Scientist: How does a nanobody cover a site where charged side chains sit beside exposed hydrophobic ones? The target is a nuclear transport factor 2 family protein from Actinomycetota.

Its sequence is: MRSDDLKALREQVVRTHMQSENTQQFDETIGTFSHPYYELVATGEVFDGEQAVRDYYRASRAATPDQRNELIAMHSTDDAVIVEFWLRGTPAGSARGFECRMIAIFEFDGERIVSERVYWDRQTIRRQLLGT

The starting nanobody is: QVQLQESGGGLVQAGGSLRLSCAVSGISFNIRYMYWYRQAPGKQRELVAIIEDDIDTDYADSAKGRFTISRDNTKNTVYLQMDNLKPEDTAVYYCNAVKGVSVYWGQGTQVTVSS

Structure prediction before any mutation:
Amino acid sequence: MRSDDLKALREQVVRTHMQSENTQQFDETIGTFSHPYYELVATGEVFDGEQAVRDYYRASRAATPDQRNELIAMHSTDDAVIVEFWLRGTPAGSARGFECRMIAIFEFDGERIVSERVYWDRQTIRRQLLGT
Amino acid sequence: QVQLQESGGGLVQAGGSLRLSCAVSGISFNIRYMYWYRQAPGKQRELVAIIEDDIDTDYADSAKGRFTISRDNTKNTVYLQMDNLKPEDTAVYYCNAVKGVSVYWGQGTQVTVSS
């Protein structure tokens, strides 16, 4: 497969991954990984393996049932796809929601994701939930 | 497992003070993210105070300058010191903790501020 074709394929894999999160089709989300591996860089939490990542998706949506991502920009390198996106949600039972810009880095081996790590400004979410 | 028990609520006159406690019990007290919420009658639950990593604190505007969140790891307890209380602070106050994928809530303690 030519380099440009592989990048386009990987970008489509990432679009599928992000859309499946919005529709909560986590079997599809998990299926984009070769080995699910997910890092939350702002907190240092790592979820390694299918069950750990699935548990994270369930817990995240229990905490914020209306959570949605919205893609802003996508950039491909030889081994990774980097996305900028909005994450929005309203914690269950909360008077206030949040809206935060984020960066995710999807590292690839062939056509499958081998790790995802997510960066965000945690302080922005805290201030929005506090109403400050 | 981890359990949270609030105490220190009660009836107080406007201008008074109360200190709420949230006793944490379970396998270990290594929870990084602790919060106080409140729910007034007929209203949605609102976040009031945050403490992360022992010392990183923040507050809702309604609490800023009057409330102080703190923790004492030797007692496995998180506190909310509430000064200059107003009738609009009347609510059930809830302690909340997050560790990894686990979310814990206390049963709540009633605070009633009379004029």
């Amino acid at each position: 497969m030519r380099s440009d074709d592989l990048k386009a394929l990987r970008e489509q894999v990432v679009r599928t991954h992000m859309q499946s999160e919005n529709t909560q089709q986590f079997d599809e989300t998990i299926g984009t990984f070769s080995h699910p591996y997910y890092e939350l860089v702002a907190t240092g939490e790592v979820f390694d393996g299918e069950q750990a990542v699935r548990d994270y998706y369930r817990a995240s949506r229990a905490a914020t049932p209306d959570q949605r991502n919205e893609l802003i920009a996508m950039h491909s390198t030889d081994d990774a796809v980097i996305v900028e996106f909005w994450l929005r949600g309203t914690p269950a039972g909360s008077a206030r929601g949040f809206e935060c810009r984020m960066i995710a880095i999807f590292e690839f081996d062939g056509e499958r994701i081998v790790s995802e790590r997510v960066y965000w400004d945690r302080q922005t979410i805290r201030r929005q939930l506090l109403g400050t | 497992q981890v359990q949270l028990q609030e105490s220190g609520g009660g009836l107080v006159q406007a201008g008074g003070s109360l200190r709420l406690s949230c006793a944490v019990s379970g396998i270990s007290f290594n929870i990084r993210y602790m919060y106080w919420y409140r729910q007034a009658p007929g209203k949605q639950r609102e976040l009031v105070a945050i403490i992360e990593d022992d010392i990183d604190t923040d507050y809702a505007d309604s609490a800023k300058g009057r409330f102080t969140i703190s923790r004492d790891n030797t007692k496995n307890t998180v506190y909310l010191q509430m000064d200059n209380l107003k009738p609009e602070d009347t609510a059930v106050y809830y302690c909340n903790a997050v560790k990894g994928v686990s979310v814990y809530w206390g049963q709540g303690t009633q605070v009633t501020v009379s004029s």

Colleague: All structures and binding effects here are computed, not measured. Numbering is sequential along each chain, with no antibody scheme. Initially, binder E52 forms salt bridges with target R122 and R126, while binder L47 and I50 lie against target L130. Each trial modifies the template, the best design so far, and is compared with it.

Scientist: What do the binder mutations D56G and G100L do?

Colleague: They are predicted to diminish binding. In CDR3, L100 rests against target E45, but CDR2 loses the salt bridge from D56 to target R126. Target R122 also trades a hydrogen bond with binder Y35 for a salt bridge with binder D54. The new contacts apparently fail to compensate.

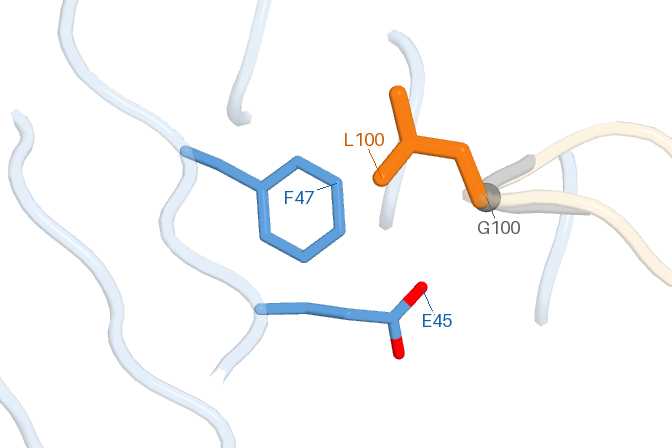
G100L beside target E45 and F47, with the old side chain gray, the new one orange and target residues blue. Throughout, dashed lines are the polar contacts of just the one model drawn; the discussion ignores those that don't recur across predictions.

Scientist: And N30R with I55G?

Colleague: Predicted affinity decreases sharply, and no reliable binding pose emerges. Neither original residue steadily touches the target, so contacts don't explain it. Glycine might loosen CDR2.

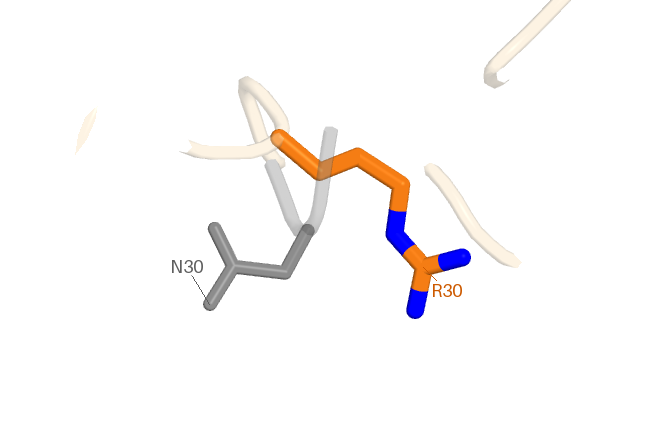
N30R, with no target residue close enough to draw.

Scientist: What about F29G, Y33F and V103S?

Colleague: This combination is predicted to boost binding and becomes the template. In CDR1, F33 stays against target T43 but leaves target R122, while binder D61 gains contact with target T132. Binder positions 29 and 103 make no steady contact before or after. No single mutation can take the credit.

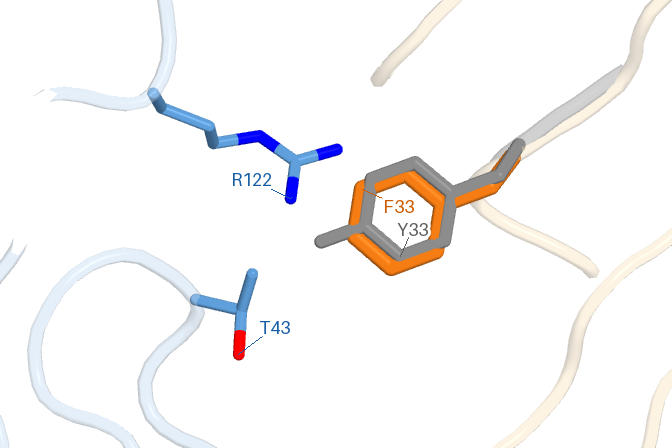
Y33F beside target T43 and R122.

Scientist: How do R32F, Y35H and Y59E fare?

Colleague: They are predicted to be very damaging, leaving the pose uncertain. In the template, R32 in CDR1 hydrogen-bonds to the backbone of target T43, while both tyrosines only graze the target. A phenylalanine side chain cannot make that bond, which may contribute.

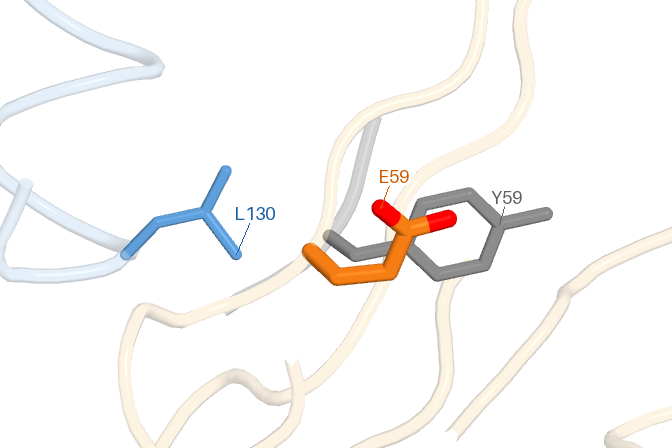
Y59E beside target L130.

Scientist: And Y59F alone?

Colleague: It is predicted to be tolerated, with no gain, so the template stays. Either ring at this CDR2 position just brushes target L130 and T132, suggesting the hydroxyl matters little.

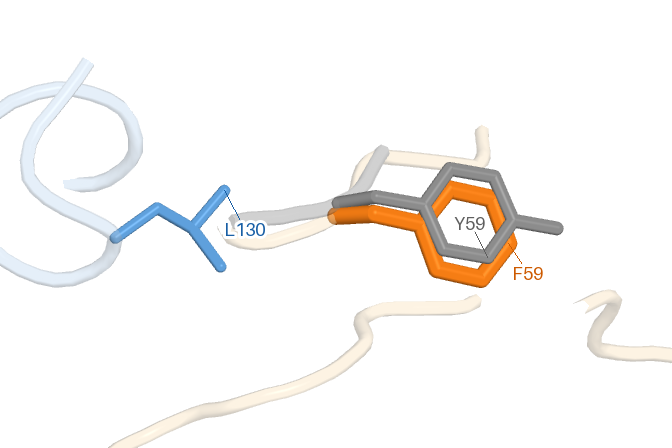
Y59F beside target L130.

Scientist: What happens with N30R and S102A?

Colleague: Predicted affinity increases, and both join the template. R30 in CDR1 has no steady partner, and A102 in CDR3 gains only a light touch on target A59, so contacts explain little. The result hints that I55G was the problem in the earlier pairing.

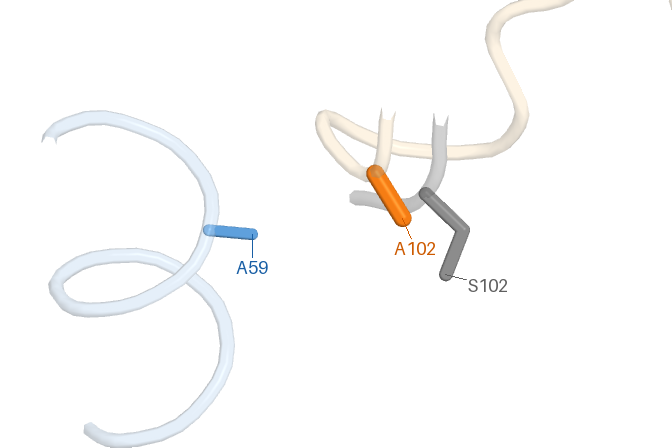
S102A beside target A59.

Scientist: How about F33Y, D58N and G100S?

Colleague: Together they are predicted to diminish binding greatly. Binder residue 33 shifts from target T43 to R122. In CDR2, N58 still lies against target L130 but lacks aspartate's hydrogen bond to target Q123. Binder S100 keeps the backbone hydrogen bond to target E45 and adds another. These exchanges don't clearly explain so large a drop, though losing negative charge near the target's arginines may matter.

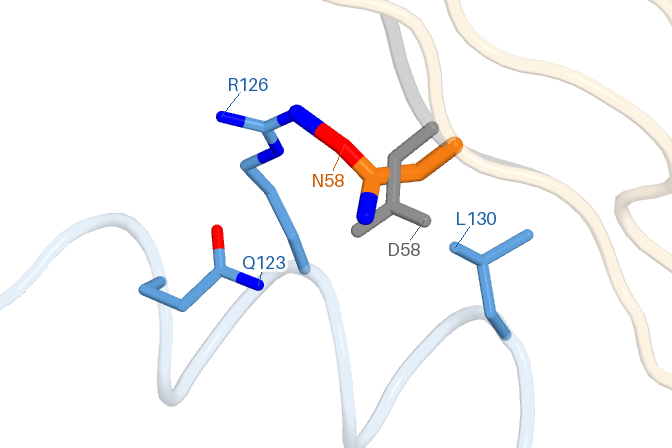
D58N beside target Q123, R126 and L130.

Scientist: What follows from I50R, D56G and Y59F?

Colleague: Predicted affinity decreases steeply, with no dependable pose. In the template, I50 lies against target R126 and L130, and binder D56 pairs with that arginine. Adding a positive charge while removing a negative one plausibly repels it. Y59F, neutral earlier, is a less likely cause.

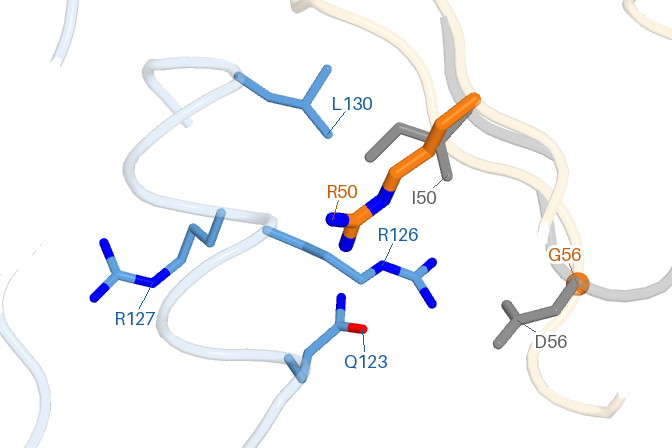
I50R and D56G laid onto the earlier design's pose, beside target Q123, R126, R127 and L130.

Scientist: And Y35E, Y59M and G100N?

Colleague: This trial is predicted to be damaging. In CDR1, E35 loses tyrosine's hydrogen bond to target R122, perhaps because it lacks the reach despite its complementary charge. Binder N100 meets target F47 in place of the backbone bond to target E45. Binder M59 stays peripheral, and binder I50 loses contact with target L130.

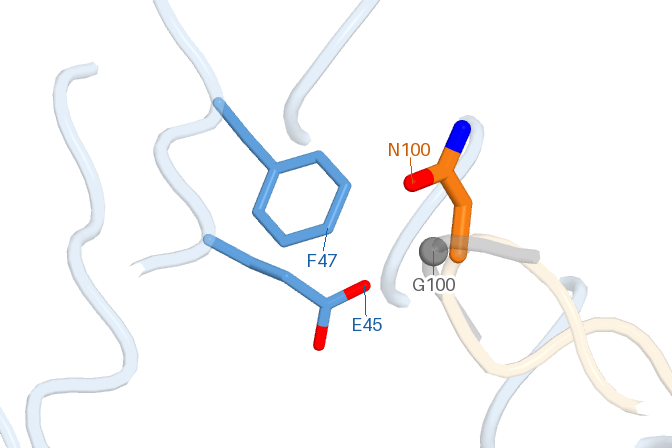
G100N beside target E45 and F47.

Scientist: What do I50E and G100W give?

Colleague: They are predicted to diminish binding severely, and the nanobody cannot be placed reliably. Glutamate might suit target R126, but it replaces a hydrophobic partner of target L130. Tryptophan may crowd the spot where the binder's backbone bonds to target E45. Either could be responsible.

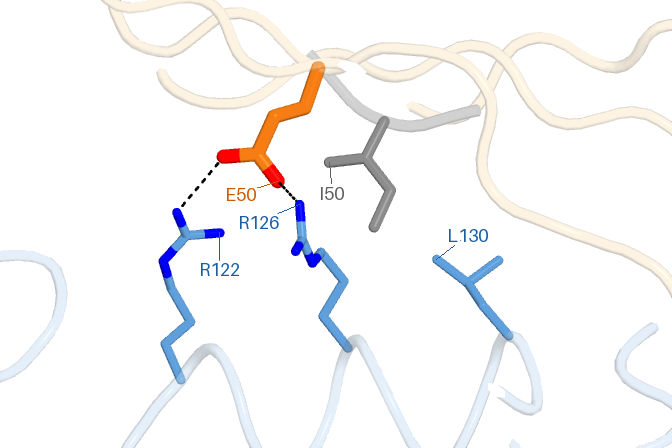
I50E beside target R122, R126 and L130.

Scientist: And F33M, I50V and G100N?

Colleague: Predicted affinity is about unchanged, so the template stands. Binder M33 keeps the contact with target T43, and binder V50 those with target R126 and L130. This time N100 retains the backbone bond to target E45 while touching target F47. Binder R32 nears the like-charged target R122, and binder D58 meets target R126. Hydrophobic replacements seem acceptable when the packing survives.

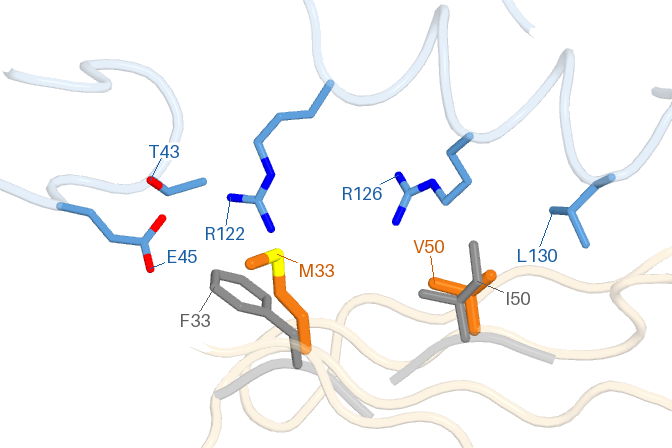
I50V and F33M beside target T43, E45, R122, R126 and L130.

Scientist: How do F33H, E52Y and Y59W turn out?

Colleague: They are predicted to be highly damaging, with no trustworthy pose. In the template's CDR2, E52 bridges target R122 and R126, which neutral tyrosine cannot do by charge. That is a plausible cause, though the trial doesn't isolate it.

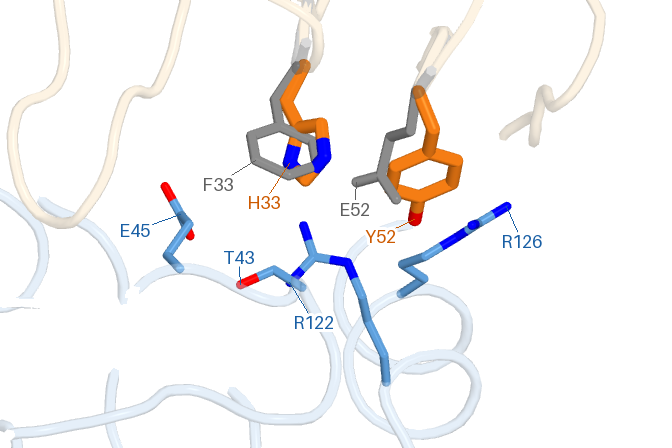
F33H and E52Y laid onto the earlier design's pose, beside target T43, E45, R122 and R126.

Scientist: What about R32K with S103K?

Colleague: Predicted affinity decreases markedly. Yet binder K32 keeps the hydrogen bond to the backbone of target T43, and K103 in CDR3 presses against target A63, which serine only skims. The contacts don't account for this loss.

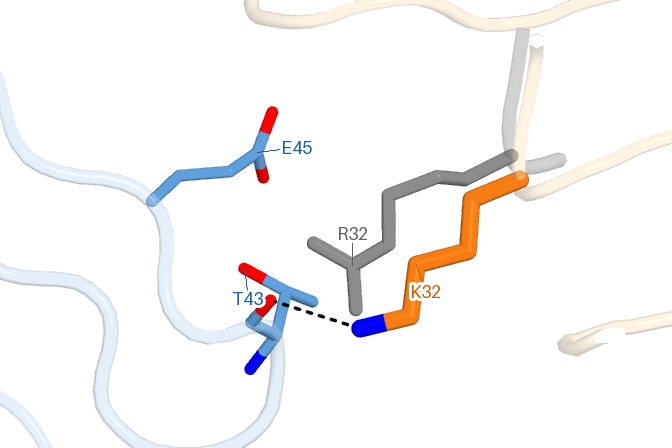
R32K beside target T43 and E45.

Scientist: And D58T with Y59L?

Colleague: The pair is predicted to diminish binding strongly. Binder T58 still meets target L130 but loses the hydrogen bond to target Q123, while binder L59 remains marginal. Both trials replacing D58 fare badly, suggesting its charge or hydrogen bonding matters, although neither changes it alone.

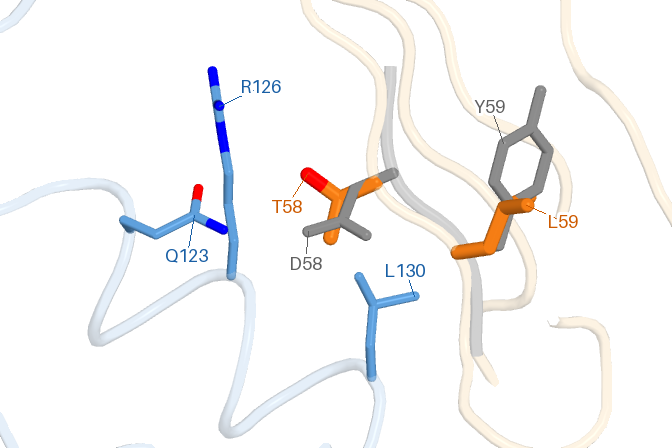
D58T and Y59L beside target Q123, R126 and L130.

Scientist: What does V101G do by itself?

Colleague: It is predicted to be advantageous and enters the template. Valine in CDR3 sits against target Y56 and A59, whereas glycine lightly touches those and target E45, S60 and A63. Removing the side chain may let the loop settle more comfortably across this surface.

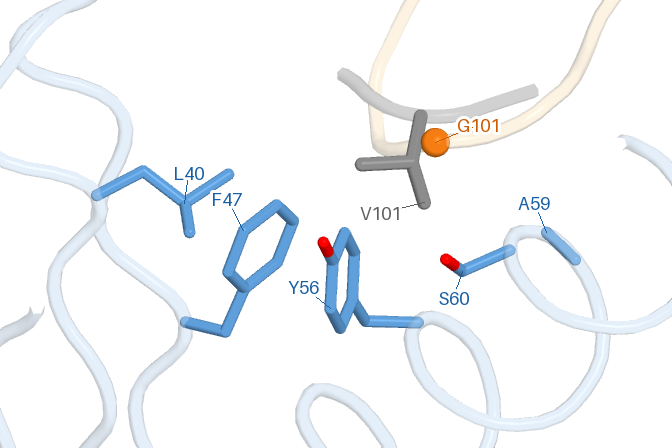
V101G beside target L40, F47, Y56, A59 and S60.

Scientist: And G100I by itself?

Colleague: Predicted affinity decreases greatly. Isoleucine gains contact with target F47, but the backbone hydrogen bond to target E45 disappears. A bulky hydrophobic side chain probably distorts the loop, consistent with the leucine and tryptophan trials. The bond alone is no guarantee, since both the tolerated asparagine combination and the damaging serine combination keep it.

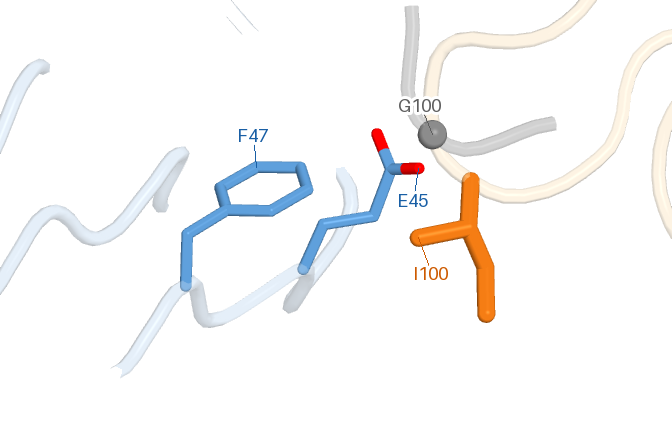
G100I beside target E45 and F47.

Scientist: How about F33N and Y35F?

Colleague: They are predicted to diminish binding. Binder N33 exchanges packing against target T43 for a hydrogen bond to target R122, while binder F35 lacks the hydroxyl that bonds to that arginine. The new bond seemingly doesn't repay those losses.

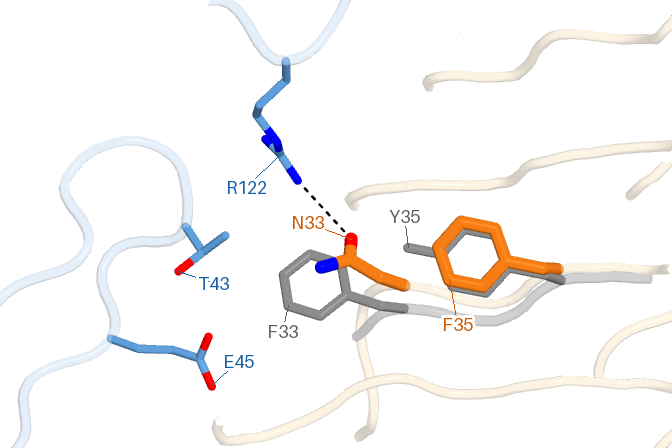
F33N and Y35F beside target T43, E45 and R122.

Scientist: Which design comes out best overall?

Colleague: The one carrying F29G, N30R, Y33F, V101G, S102A and V103S. Its predicted binding is far better than the starting design's, and its interface is modelled with confidence.

Its sequence is: QVQLQESGGGLVQAGGSLRLSCAVSGISGRIRFMYWYRQAPGKQRELVAIIEDDIDTDYADSAKGRFTISRDNTKNTVYLQMDNLKPEDTAVYYCNAVKGGASYWGQGTQVTVSS

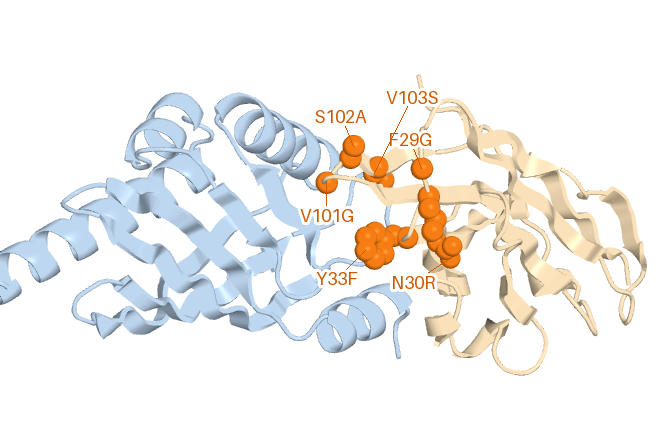
The whole final complex, with the target pale blue, the binder pale orange and side chains that differ from the start as orange spheres.

Scientist: So what does this target want from a binder?

Colleague: The predictions favor an acidic CDR2, with E52 and D56 facing the target's R122 and R126 patch, and binder D58 retained beside target L130. Hydrophobic binder residues at 47 and 50 cover the patch around target L129 and L130. In CDR1, the preference is for R32 bonding to the backbone of target T43, phenylalanine or methionine at binder position 33, and binder Y35 reaching target R122. Framework Q44 and R45 meet target A95, though no trial tests them.

In CDR3, the predictions favor small residues, especially glycine at 100 and 101, with the backbone at 100 bonding to target E45. They disfavor hydrophobic bulk at binder position 100 and, less certainly because those mutations come in combinations, a charge at 50, loss of the CDR2 acids or loss of the Y35 hydroxyl.